Mutational analysis of a nanobody against a Kocuria DUF3263 domain-containing protein

Target, the DUF3263 domain-containing protein from Kocuria: MPEEAVPGQDVPGQDVPGQDVPGEEPPAGGLDETDRRILAIENMQWKYQGAKEMEIRRRLGLSPTRYYQRLNVLIDTRAALEHDPMLVDRLRRQRGDLT

Starting nanobody (VHH), numbered sequentially along the chain: QVQLVESGGGLVQAGGSLRLSCAVSGRTFSNDFMGWFRQAPGKEREFVATIVWNVDLDLYADSVKGRFTISRDTAKNMVFLQMNSLKIEDTALYYCAVAHPYHGINPGDPSSYDYWGQGTQVTVSS

The predicted pose of the binder on its target:
Amino acid sequence: MPEEAVPGQDVPGQDVPGQDVPGEEPPAGGLDETDRRILAIENMQWKYQGAKEMEIRRRLGLSPTRYYQRLNVLIDTRAALEHDPMLVDRLRRQRGDLT
Amino acid sequence: QVQLVESGGGLVQAGGSLRLSCAVSGRTFSNDFMGWFRQAPGKEREFVATIVWNVDLDLYADSVKGRFTISRDTAKNMVFLQMNSLKIEDTALYYCAVAHPYHGINPGDPSSYDYWGQGTQVTVSS
């Protein structure tokens, strides 16, 4: 049996993680793949902050500092609000508690 | 209403492969988490894998990482689990599940998932 342990190989021919496209264009609607992944990560409850930071580094190649800086900018965009209004509203409220 | 129908289970020898399918219907999905869970006899339901519907972000239980691959086809409303290098301990009833991340989600916690299928049996023999 050939060992096909590599994630991201989609048989039904849909989204393939790691697919490279020369001259990659930003997606319609203003969110790139990294921003969509950031919002998905923020929809998860993380038991340990270290685990979250490890996944951020592995999947996005971002330090925690760069991740949160990017997140803070992202949640002020219309594109993020249109993508996931409940999450963005929650994150804005959490940030506003610090202001 | 949201409905989930699993298929593709069966009997397979250790080292073999199976591909499970889950047909999802009943509404438009967006930022939902689509998960696979399994339950062996006498054991608690355990997390296998999850994928976010509208972004290709997947997570796996350590016990299946490198052997199983979750995927989805948003045009056909399908979620898949490709299971390679199957072991006897993979024998279980496999469930497809959907969670809204309404209040945040723990993808590994079955209580985070709102809708469940009836399951498909996977039996791995030596």

All structures and changes in binding reported here were computed by a predictive model, and none was measured experimentally.

1. The mutation N31Y replaced a CDR1 asparagine that hydrogen-bonded to target D84. The mutant was a far poorer predicted binder than the starting sequence, which remained the parent. No reliable binding mode emerged. In this background, the larger ring may have been hard to fit where the small amide had paired with the carboxylate.

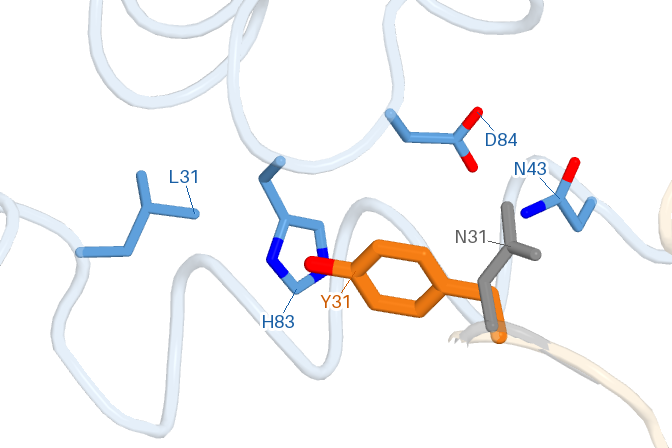
N31Y overlaid on the parent pose near target L31, N43, H83 and D84, with the old side chain in gray, the new one in orange and target residues in blue. In every panel, a dashed line is a polar contact in that particular model; a bond that most other predictions lack is treated as absent in the text.

2. T28I altered a CDR1 threonine that had no consistent contact with the target. Predicted affinity increased, and the mutant became the parent sequence. I28 made no stable contact either, but the pose shifted: binder N54 gained packing and a backbone hydrogen bond with target R36, and a hydrogen bond to target H83. The benefit was presumably indirect, perhaps arising from the conformation of CDR1.

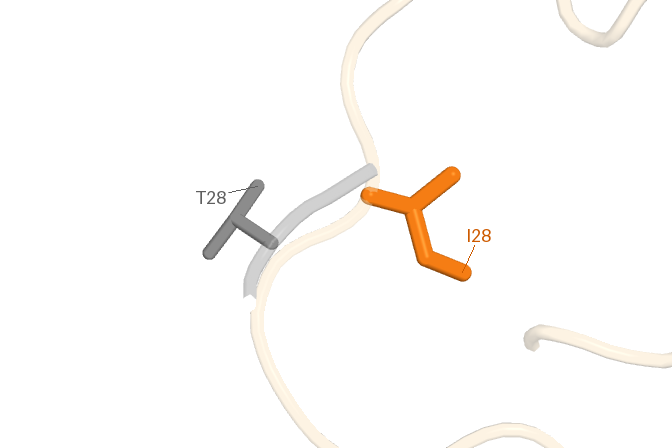
The T28I site, with no target residue near enough to be shown.

3. N31Y was introduced into the new parent, where N31 still hydrogen-bonded to target D84. Predicted affinity was essentially unchanged, and the mutation was not retained. Y31 lay against target H83 and D84, and in the adjusted pose binder L57 reached target I41 while binder N54 lost its packing on target R36. Gains and losses may have cancelled. The contrast with the first mutant showed how strongly a substitution could depend on its background.

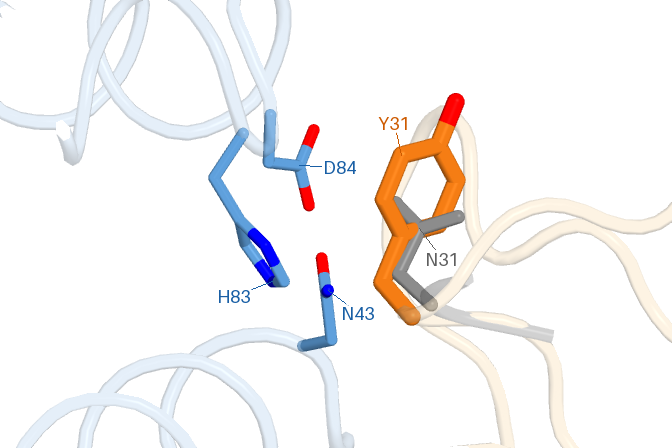
N31Y beside target N43, H83 and D84.

4. In CDR2, D58Y replaced an aspartate that formed both a salt bridge and a backbone hydrogen bond with target R59. This mutant was a poorer predicted binder and was discarded. The backbone bond survived, but the neutral tyrosine could not maintain the salt bridge, a likely cause of the decline. As the pose moved, binder H103 gained a backbone hydrogen bond to target Q45, and binder N54 ceased to pack against target R36.

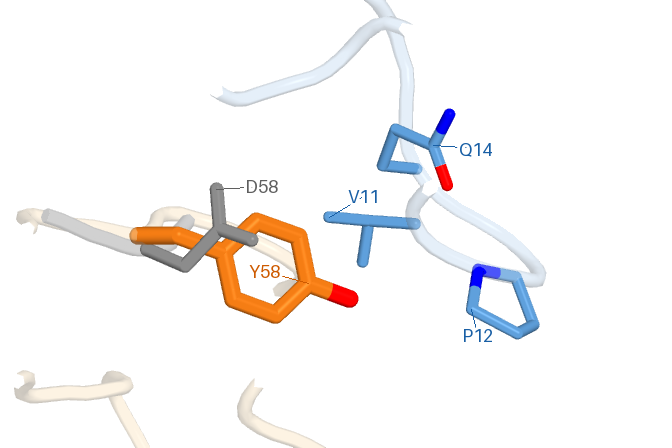
D58Y with target V11, P12 and Q14, the parent overlaid on the mutant pose.

5. D56R in CDR2 was combined with I105Y in CDR3. D56 had made a backbone hydrogen bond to target R37, and I105 had paired its backbone with those of target N43 and Q45. Predicted affinity decreased sharply, so the parent was kept. These bonds all persisted. Y105 and binder L57 now touched target M44, which binder P107 no longer did, and binder F33 and L57 reached target A40. The added packing did not account for a loss. An arginine near target R37 may have been repelled, but the two mutations could not be separated.

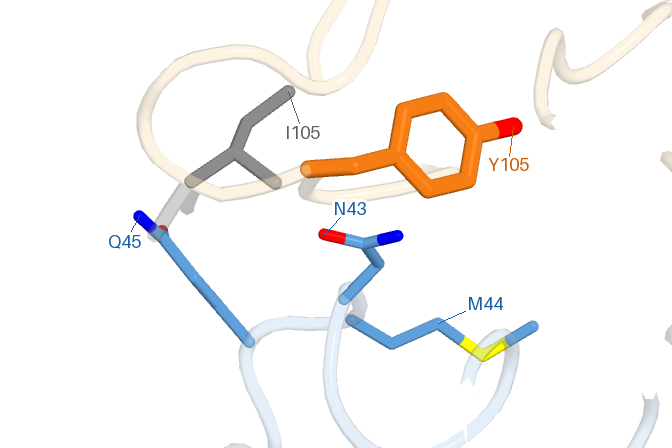
I105Y, one of the paired mutations, beside target N43, M44 and Q45.

6. The double mutant D58K/I105T changed the salt-bridge partner of target R59 and the residue whose backbone bonded to target N43 and Q45. It was a much poorer predicted binder and was not carried forward. The model could not place it on the target with confidence. Lysine would turn attraction to R59 into repulsion, although the smaller, more polar threonine may also have contributed.

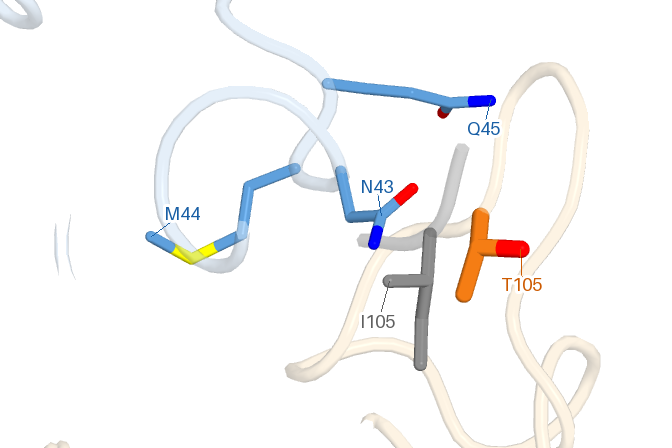
I105T overlaid on the parent pose near target N43, M44 and Q45.

7. V55I added a single carbon to a CDR2 valine that rested against the helical target residues E33, R36 and R37. Predicted affinity decreased greatly, leaving the parent in place. No dependable pose was obtained. Such sensitivity to a conservative change suggested that the valine sat against the helix with little room to spare.

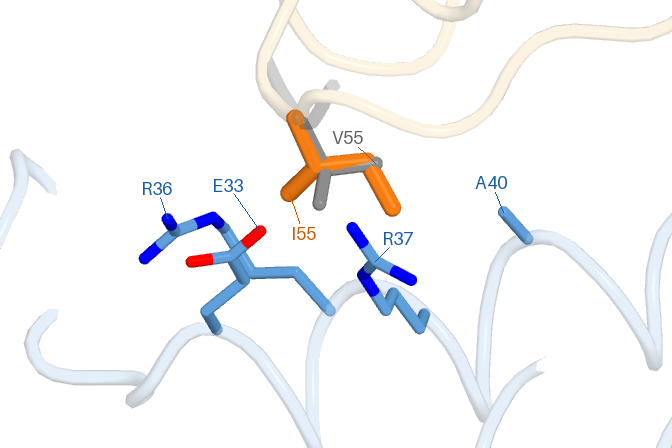
V55I overlaid on the parent pose near target E33, R36, R37 and A40.

8. R27Q and N54Q were made together. R27, in CDR1, had no regular target partner, whereas N54, in CDR2, packed on target R36, bonded to it through the backbone and hydrogen-bonded to target H83. The result was a far poorer predicted binder, which was set aside. Its orientation on the target was uncertain. The longer glutamine at position 54 may have misplaced the amide, though an effect of R27Q could not be excluded.

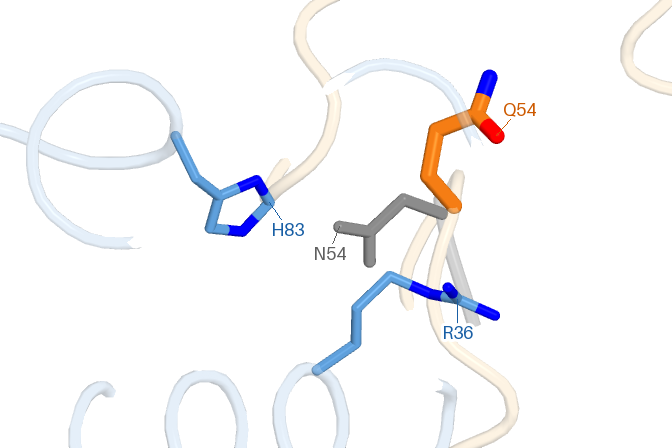
N54Q overlaid on the parent pose near target R36 and H83.

9. Y102W enlarged a CDR3 aromatic residue that only grazed target M86. The mutant was neither a better nor a poorer predicted binder to any clear degree, and the parent was retained. The pose shifted and the indole settled against M86. Methionine is generally a good partner for aromatic rings, but fuller contact here apparently added little.

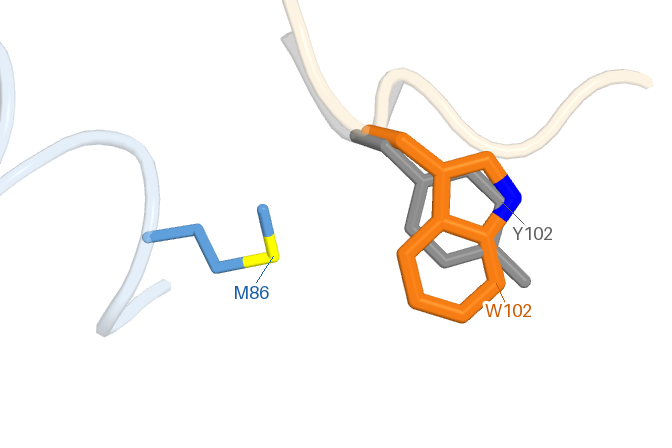
Y102W beside target M86, the parent overlaid on the mutant pose.

10. R27M substituted a hydrophobic side chain for the CDR1 arginine, which lacked any lasting contact with the target. Predicted affinity decreased, and the mutation was dropped. M27 likewise found no partner, while the pose moved and binder N54 lost its packing against target R36. Any effect of the methionine was probably indirect.

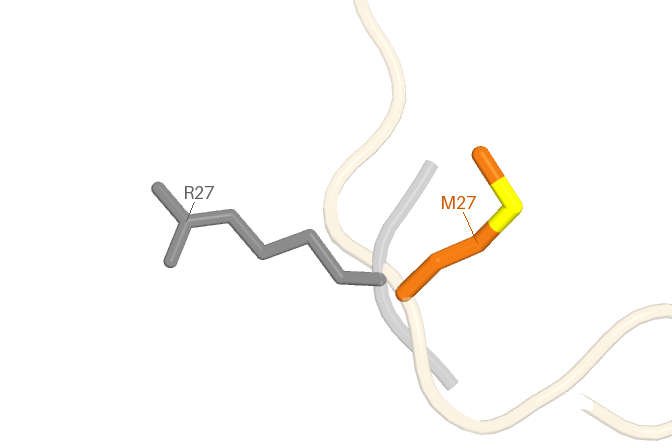
R27M, with the parent overlaid on the mutant pose and no target residue within drawing range.

11. N31Y was paired with the CDR2 mutation L57F. In the parent, N31 hydrogen-bonded to target D84 and L57 leaned on target R59. The double mutant was a far better predicted binder and became the parent sequence. F57 packed against target A40, I41, M44 and R59, and Y31 against target E25, H83 and D84. In the shifted pose, binder D56 gained packing and a backbone hydrogen bond with target E33. Binder V52 left target A40, and binder N54 gave up its packing on target R36 and its bond to H83. The phenyl ring probably covered the largely nonpolar patch more fully than leucine had. Since N31Y alone had been neutral on the same parent, L57F appeared necessary for the gain, although the two may have cooperated.

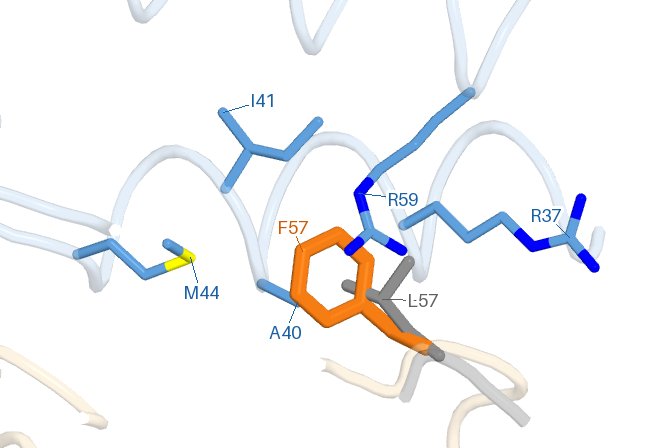
L57F among target R37, A40, I41, M44 and R59, the parent overlaid on the mutant pose.

12. Y31T shortened the newly introduced CDR1 residue, which spanned target E25, H83 and D84. A poorer predicted binder resulted, so tyrosine was kept. The pose shifted, and T31 still touched H83 and D84 but not E25. In this background, the reach of the tyrosine therefore seemed to be useful.

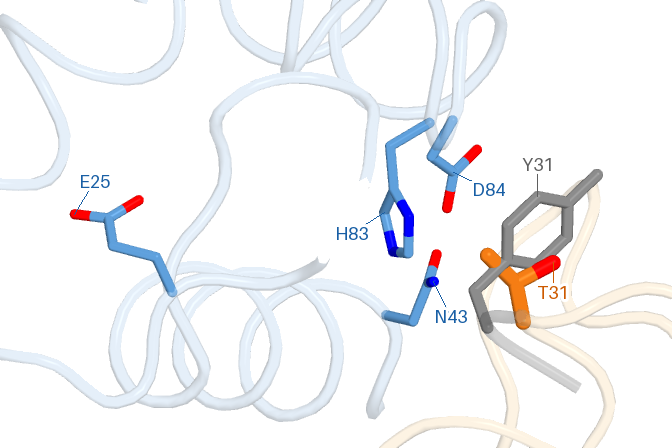
Y31T near target E25, N43, H83 and D84.

13. R27M was examined in the current parent, where R27 still made no sustained target contact. The decrease in predicted affinity was large, and the parent was unchanged. M27 did not engage the target. The pose moved, giving binder D56 a salt bridge with target R37 and bringing binder L59 against target M44. These apparently favorable contacts left the loss unexplained.

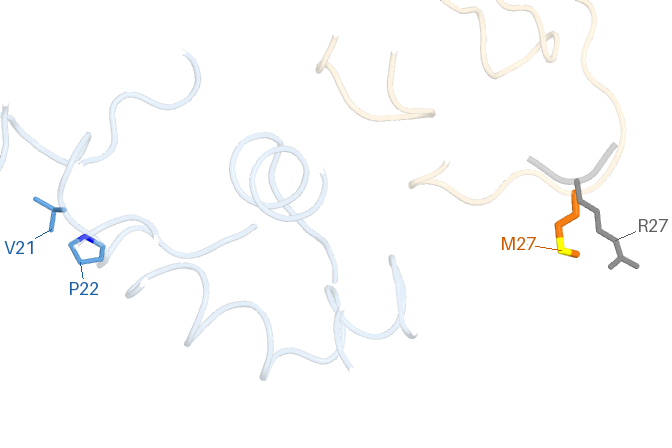
R27M near target V21 and P22.

14. F57D placed a carboxylate where the CDR2 phenyl ring had contacted target A40, I41, M44 and R59. This gave a much poorer predicted binder, which was not pursued. No convincing complex was modelled. Although aspartate could in principle pair with R59, it would remove the ring's packing and put a charge against nonpolar side chains, both probably costly.

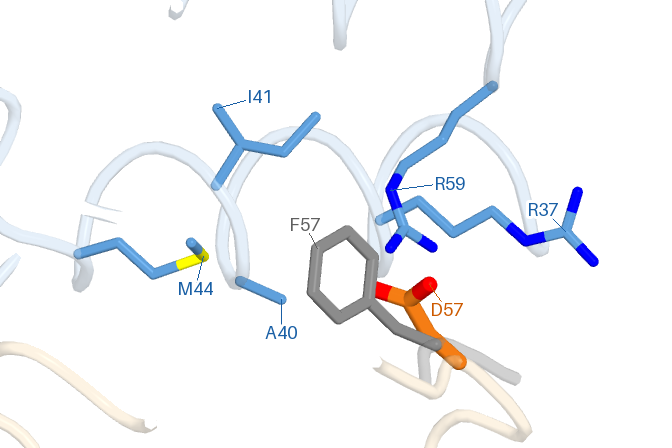
F57D overlaid on the parent pose near target R37, A40, I41, M44 and R59.

15. D56E in CDR2 was accompanied by P107K in CDR3. D56 made backbone hydrogen bonds to target E33 and R37 and lay against E33 despite their like charges, while P107 packed on target M44. Predicted affinity decreased steeply, and neither mutation was kept. The binding mode could not be assigned reliably. Glutamate may have brought its charge closer to E33, or lysine may have cost the loop its rigidity and its contact with M44.

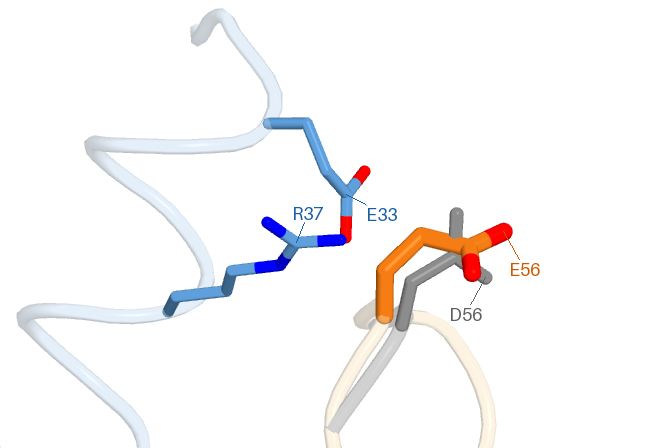
D56E overlaid on the parent pose near target E33 and R37.

16. I105G removed a CDR3 side chain that now packed on target M44, at a position whose backbone bonded to target N43 and Q45. The mutant proved a far poorer predicted binder, and isoleucine was retained. The backbone bonds remained, but the side-chain contact disappeared. The pose shifted, with binder L59 reaching target M44 and binder F57 leaving target A40. Backbone pairing thus seemed insufficient by itself, and glycine may also have loosened the loop.

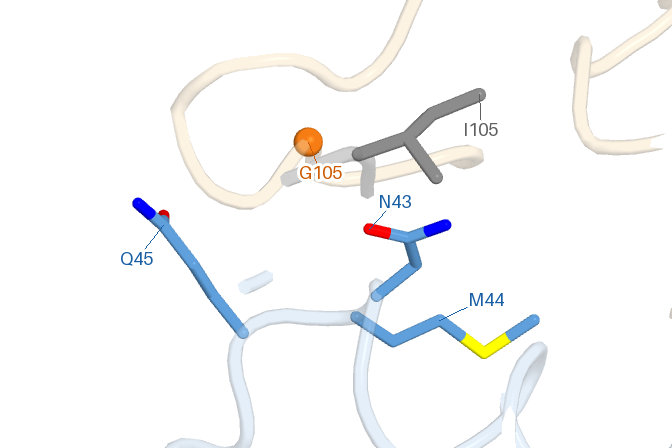
I105G beside target N43, M44 and Q45.

17. R27S put a small polar residue in place of the CDR1 arginine, which had no steady partner on the target. Predicted affinity stayed about level, and the parent was kept. The pose shifted, but S27 also remained out of regular contact. The positive charge thus appeared dispensable, suggesting that the earlier losses reflected something particular to methionine, perhaps its hydrophobicity.

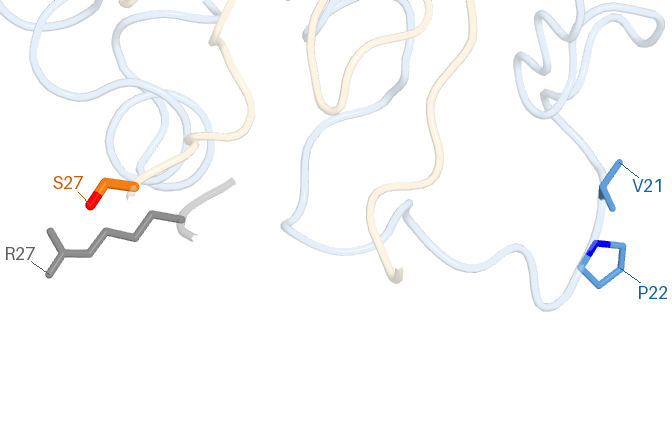
R27S near target V21 and P22.

The best design carried T28I, N31Y and L57F. It was a far better predicted binder than the starting nanobody, and its interface was modelled with confidence.

Final sequence: QVQLVESGGGLVQAGGSLRLSCAVSGRIFSYDFMGWFRQAPGKEREFVATIVWNVDFDLYADSVKGRFTISRDTAKNMVFLQMNSLKIEDTALYYCAVAHPYHGINPGDPSSYDYWGQGTQVTVSS

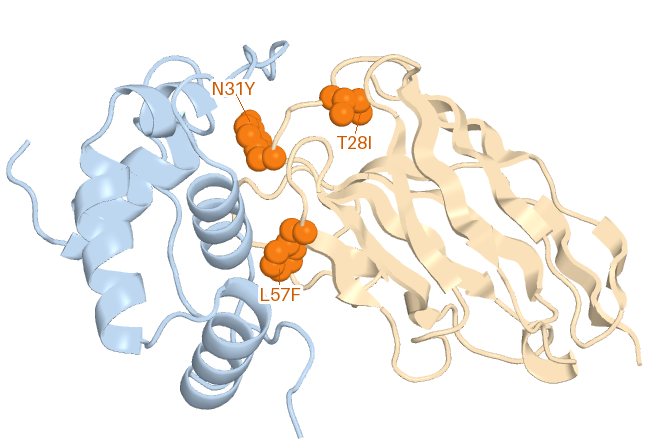
The final complex, with the target in pale blue, the binder in pale orange and side chains that differ from the start as orange spheres.

Overall, the predictions favored nonpolar packing around target A40, I41 and M44, supported by backbone hydrogen bonds. Phenylalanine suited binder position 57 and isoleucine position 105, with binder F33 and P107 also covering target M44. Binder H103 and I105 bonded through the backbone at target Q45, and I105 at N43 as well. Along the target helix bearing E33, R36 and R37, the preferred residues were a compact valine at binder position 55 and, on weaker evidence, aspartate at 56. Aspartate was also preferred at 58, next to target R59, although only its backbone bond persisted in the final model. Tyrosine at binder position 31 bridged target E25, H83 and D84 and was favored once F57 was present. Isoleucine at 28 helped without direct contact, and either tyrosine or tryptophan served at 102, against target M86.

The predictions argued against aspartate at binder position 57, glycine at 105, isoleucine at 55, tyrosine at 58 and methionine at 27. Positive charges at 56 or 58, close to the target's arginines, also appeared unfavorable, though each was examined only alongside a second mutation.